The target was ribosomal protein S6 from Saccharomycetales.

Target sequence: MLYEIVGIARAVGKETATKETIEVLKTIGKQIIDNRGVVRDIKSWGIRPLPKIMKKHGDSYLYGSFFYLKFDASPGVQSEISRILRVDRRMIRSTVVKLGGESLKNTM

Starting nanobody, numbered sequentially along the chain: QVQLQESGGGLVQAGGSLRLSCAASGTIFIIEDGGWYRQAPGKERELVASITDDLSTKYADSVKGRFTISRDNAKNTVYLQMNSLKPEDTAVYYCAVLVVILPDNPLIELYWGQGTQVTVSS

Structure prediction before any mutation:
Amino acid sequence: MLYEIVGIARAVGKETATKETIEVLKTIGKQIIDNRGVVRDIKSWGIRPLPKIMKKHGDSYLYGSFFYLKFDASPGVQSEISRILRVDRRMIRSTVVKLGGESLKNTM
Amino acid sequence: QVQLQESGGGLVQAGGSLRLSCAASGTIFIIEDGGWYRQAPGKERELVASITDDLSTKYADSVKGRFTISRDNAKNTVYLQMNSLKPEDTAVYYCAVLVVILPDNPLIELYWGQGTQVTVSS
């Protein structure tokens, strides 16, 4: 099944935020690949101001590192990825959308 | 923007060798990770080999000992040396690279090649 994730990682400093975003993406990417999934697309919008102050894991954030992931996986693999992102201290927010199974069009 | 140029595919007899190349070009960027995937007709795309920026590698069990992934950062190129080829290796091979695009607000993007056919005959 085809899924999209939009995620906001914490931005603790320009260089650190980029590295942490890459590490999160590699963590969930490895989970997908190791369980017979395919990572279709990864994009980021970099560090951006949040529309409002967001609180997560005991901290408040004014900025976030925005990323996008499109992938094919089983519903079980998707559920595990959502759990990983929810508990990861580097993550402020994530949203998962299930796409129609036939869309091979560029969603950018 | 980054563009990928794959080369090195083709027809080869079993036991032969091919070297695939994936050259990235475009604006200023760094390749974080590179990899090769393959897809045979009626099958799902599978990872063949991957290589990180610190040169750590991973291989599918079916190709271990026969295939070697490498990278040349000066040329922004990822290679797959395929030795002892078998008919089961017949597939379209896709390069994929995870890139950090500079400058000030670095962007992270995954790029796919268009695919190159590898056919191994008996």

The structures were computed rather than measured, so every effect on binding should be read as a prediction.

The first mutant changed E to D at position 32 and D to N at position 33. What this did, basically, was sharply reduce predicted binding. Both CDR1 residues had formed salt bridges with K26 on the target's helix, and E32 had also packed against target I22 and K26. The mutant could not be placed reliably. Shortening one acid while neutralizing the other probably weakened the hold on the lysine.

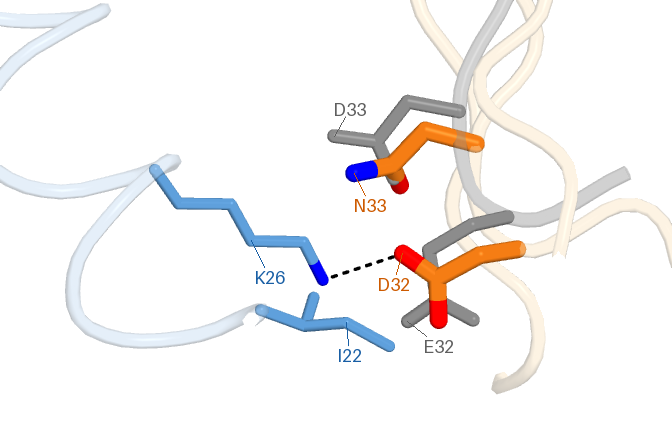
E to D at position 32 and D to N at position 33 near target I22 and K26, with old side chains gray, new ones orange and target residues blue. Dashes in these pictures mark polar contacts in a single prediction; the text goes by what most predictions agree on, which may be fewer bonds.

Next came E to Y at position 32 with K to R at position 58. The predicted effect on target engagement was a decline from the running best, with no dependable pose. In CDR2, K58 had paired with target D34 while lying near the like-charged target K30. Arginine kept that positive charge, whereas tyrosine could not form a salt bridge with target K26, making position 32 the likelier cause.

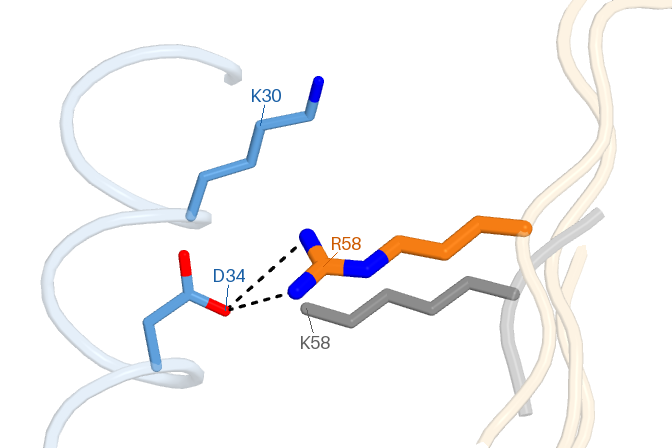
K to R at position 58, with target K30 and D34.

With D to S at position 54 and P to T at position 103, predicted binding surpassed that of the running best. Neither position, in CDR2 and CDR3 respectively, touched the target steadily before or after, and binder E109 lost its packing against target K43. The contacts did not explain the gain. Both substitutions were carried forward.

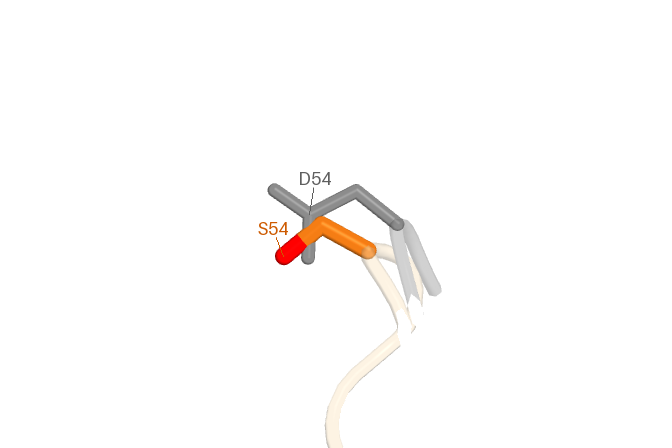
D to S at position 54, with no target residue close enough to draw.

For L to E at position 98 plus D to I at position 104, the computed call was much weaker binding. In CDR3, L98 had rested against I42 on a target strand, and D104 had made a backbone hydrogen bond with target K14. No trustworthy pose emerged. Placing a charge against a hydrophobic residue may have been costly, as may losing an acid near a lysine.

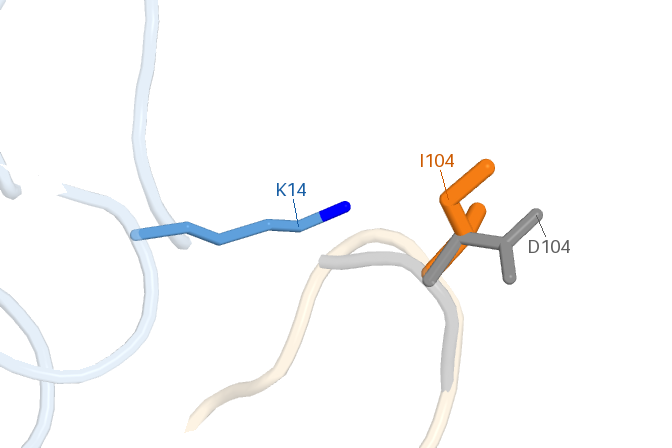
D to I at position 104 near target K14, overlaid on the earlier pose.

In the model, D to W at position 104 and I to L at position 108 left the binder far worse at binding, with its placement uncertain. I108 in CDR3 had packed against target T21, I22, L25 and S44 and hydrogen-bonded to S44 backbone to backbone, spanning helix and strand. Leucine is equally hydrophobic but branches differently, so shape might have mattered, although the bulky tryptophan near target K14 could also have been responsible.

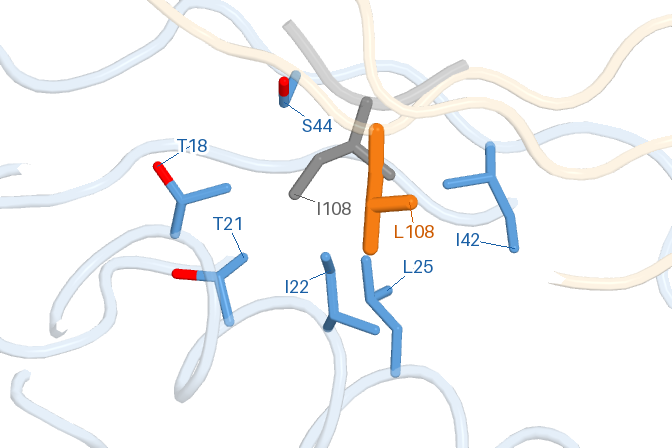
I to L at position 108 among target T21, I22, L25 and S44, overlaid on the earlier pose.

What I to M at position 108 and L to F at position 110 did was greatly reduce predicted binding. L110 in CDR3 had packed against target V39, D41 and I42 and shared backbone hydrogen bonding with I42, so it and I108 lay along the target strand much like an added strand. The mutant found no convincing arrangement. Longer or bulkier side chains may have kept the backbones apart.

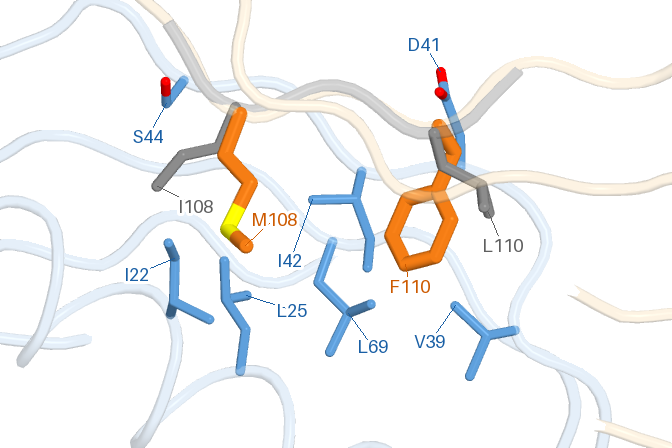
I to M at position 108 and L to F at position 110 near target L25, V39 and I42, overlaid on the earlier pose.

The next mutant carried N to Q at position 105 and L to G at position 107. Its modelled engagement fell far below the running best, and its pose was unresolved. In CDR3, N105 had lain against target G46 and hydrogen-bonded to the backbone of target I47, while L107 had packed against target W45. Glutamine may have overshot the hydrogen bond, and glycine offered the aromatic ring no side chain.

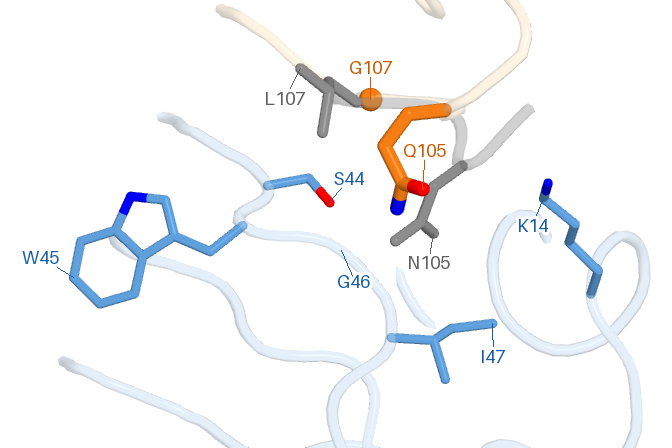
N to Q at position 105 and L to G at position 107, with target W45, G46 and I47.

With V to L at position 100 and I to Y at position 108, predicted binding trailed the running best by a wide margin. V100 in CDR3 had shared target I22 with binder I108. Both replacements were larger, and the model could not settle on a complex, which suggested little spare room against the helix.

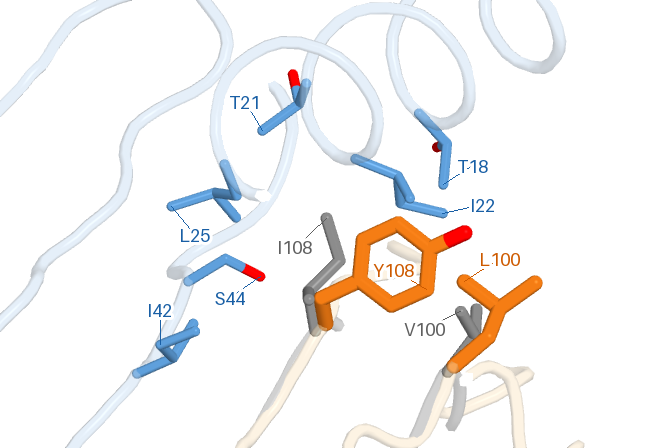
V to L at position 100 and I to Y at position 108 near target T21, I22 and L25, overlaid on the earlier pose.

For P to I at position 106 with L to I at position 110, the prediction was much weaker binding, without a reliable pose. P106 in CDR3 had only grazed target K14, T18, S44 and G46, but its rigid ring may have shaped the loop. Isoleucine at 110 also moved the branch point nearer the backbone, possibly spoiling the fit against target V39 and I42.

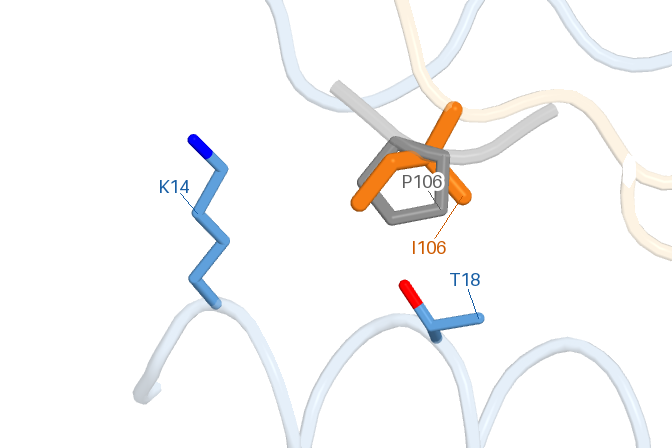
P to I at position 106 near target K14 and T18, overlaid on the earlier pose.

In the model, L to D at position 98 and L to V at position 110 left the binder far less able to bind. Both leucines had covered target I42, and the mutant had no credible placement. An acid beside that nonpolar residue and a shorter neighbor plausibly undid the hydrophobic packing.

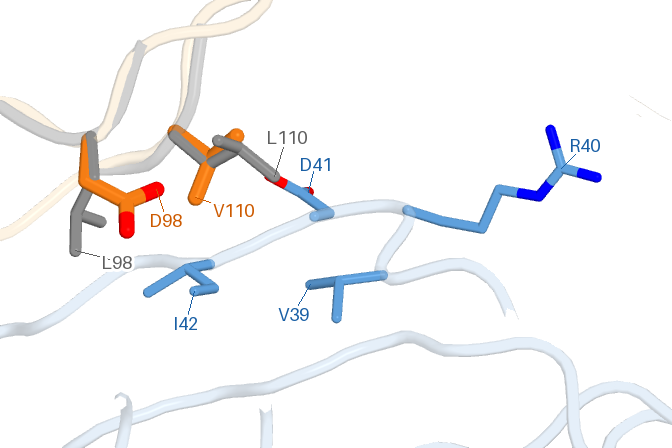
L to D at position 98 and L to V at position 110 near target V39 to I42, overlaid on the earlier pose.

What D to Y at position 104 and N to M at position 105 did was cut predicted binding steeply. The original residues had hydrogen-bonded to target K14 and I47, and the mutant's position was indeterminate. Methionine has no amide to offer a backbone, so this stretch of loop seemed to prefer small polar residues.

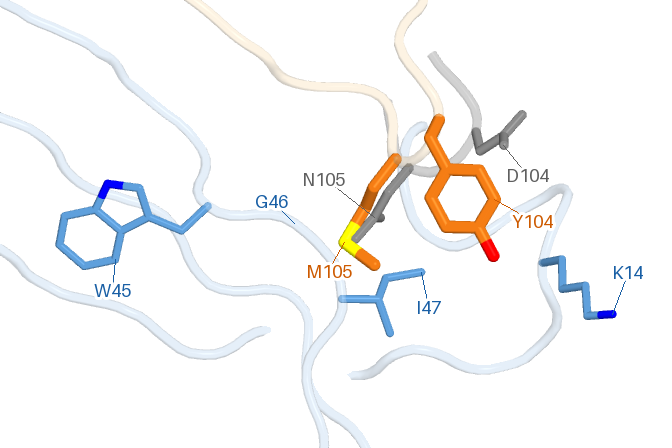
D to Y at position 104 and N to M at position 105, with target K14, G46 and I47.

Another mutant combined E to D at position 32 with K to N at position 58. Predicted engagement dropped far below the running best, with no secure pose. Salt bridges from these positions had reached target K26 and D34. Aspartate may have been too short for the former, and neutral asparagine could not supply the latter.

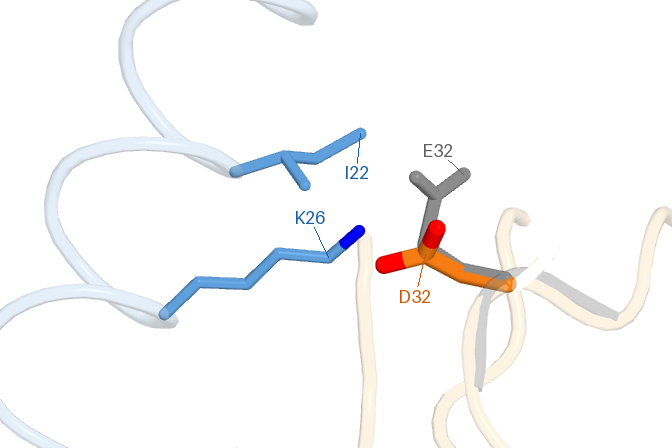
E to D at position 32 near target I22 and K26, overlaid on the earlier pose.

With D to S at position 53 and K to R at position 58, predicted binding exceeded that of the running best. In CDR2, D53 had formed a salt bridge with target K26, whereas serine made no lasting contact. R58 kept the salt bridge to target D34 and added packing against target I33 and D34, despite lying near target K30. Arginine's broader side chain may have helped, though neither substitution was tested alone. The result also pointed toward tyrosine as the problem in the earlier R58 mutant. Both substitutions were kept.

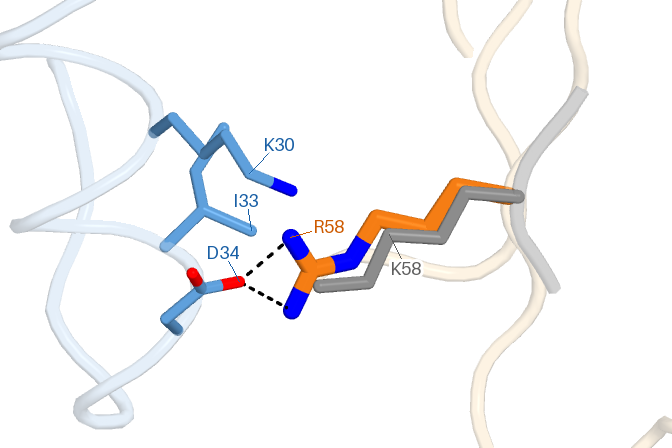
K to R at position 58, with target K30, I33 and D34.

For R to Y at position 58 plus L to F at position 98, the computed verdict was much weaker binding, and the complex was poorly defined. Tyrosine gave up the charge that had paired with target D34. Phenylalanine remained hydrophobic but may have been too bulky against target I42.

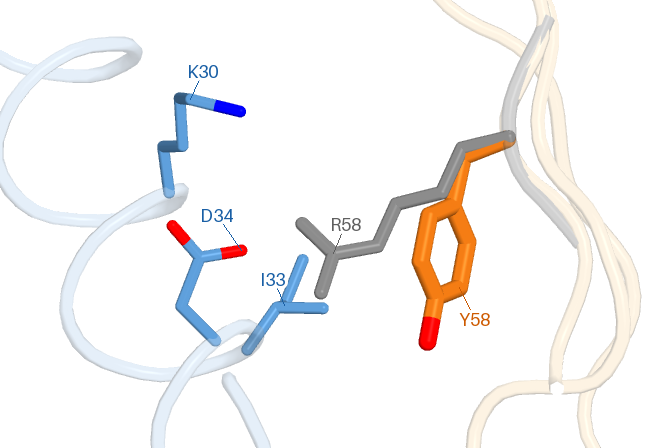
R to Y at position 58 near target K30, I33 and D34, overlaid on the earlier pose.

In the model, I to S at position 108 and L to E at position 110 made the binder far poorer at binding, with no believable pose. The original side chains had covered target I22, L25, V39 and I42. A small polar residue and an acid were probably ill suited to that nonpolar surface, and the acid may also have been repelled by target D41.

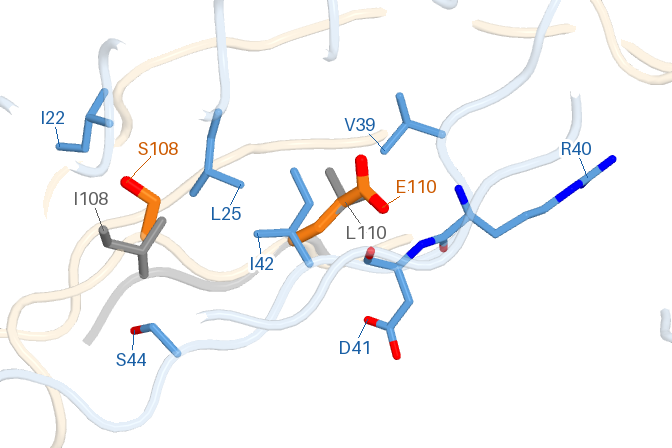
I to S at position 108 and L to E at position 110 near target L25, V39, D41 and I42, overlaid on the earlier pose.

What I to D at position 28 and L to N at position 55 did was boost predicted binding. These CDR1 and CDR2 positions had no consistent target contact in either form. Both went from hydrophobic to polar, but the contacts gave no reason for the improvement. This mutant became the running best.

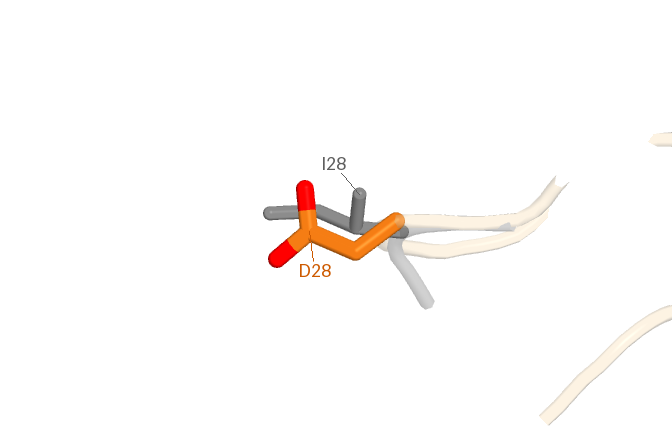
I to D at position 28, with no target residue within drawing range.

The next mutant paired D to Q at position 33 with P to N at position 106. Predicted engagement was far lower than for the running best. Q33 merely brushed target K26, where D33 had made a salt bridge, and N106 stayed marginal, like the proline. Binder T103 gained a backbone hydrogen bond with target K14, I108 regained packing on target S44, and framework R45 no longer lay near the like-charged target R40, but L110 lost its packing on target V39. The missing salt bridge and a looser loop were both plausible causes.

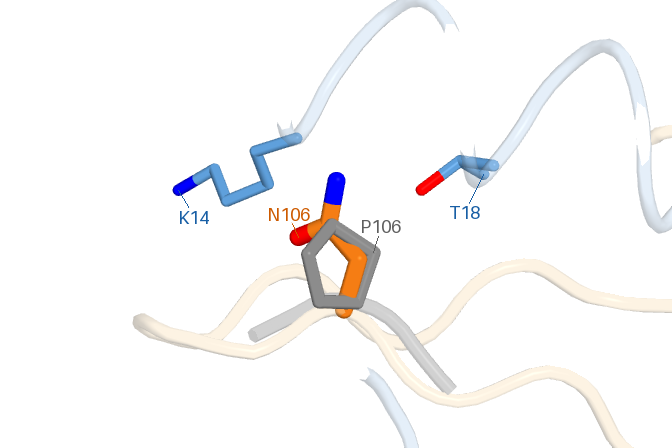
P to N at position 106, with target K14 and T18.

The overall best design carried D28, S53, S54, N55, R58 and T103. It was predicted to bind far better than the starting nanobody, with a confidently modelled interface.

Final sequence: QVQLQESGGGLVQAGGSLRLSCAASGTDFIIEDGGWYRQAPGKERELVASITSSNSTRYADSVKGRFTISRDNAKNTVYLQMNSLKPEDTAVYYCAVLVVILTDNPLIELYWGQGTQVTVSS

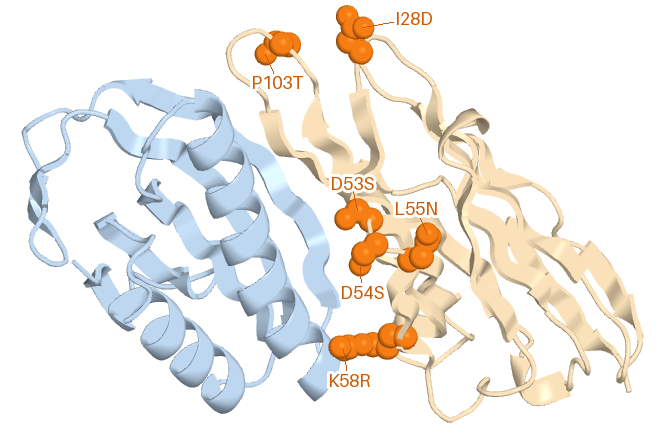
The final complex, with the target pale blue, the binder pale orange and the side chains that differ from the start as orange spheres.

The predictions favored a binder whose CDR3 ran along the target strand, with I108 and L110 pairing backbones with target S44 and I42, and framework W112 hydrogen-bonding to the backbone of target R40. They favored closely fitting aliphatic side chains: I108 against target T21, I22 and L25, L98 and L110 against target I42, and L107 against target W45. The loop did best with D104 by target K14, N105 by target I47, and proline at 106. Along the helix, the preferred charges were acidic E32 and D33 for target K26, and basic R58 for target D34.

Mutants that resized the aliphatic residues, made them polar, or removed the charges at 32, 33 or 58 all fared worse, so the predictions argued against such changes. Small polar residues at positions without steady contacts accompanied every gain. Because substitutions always came in pairs, each single-position preference remained an inference.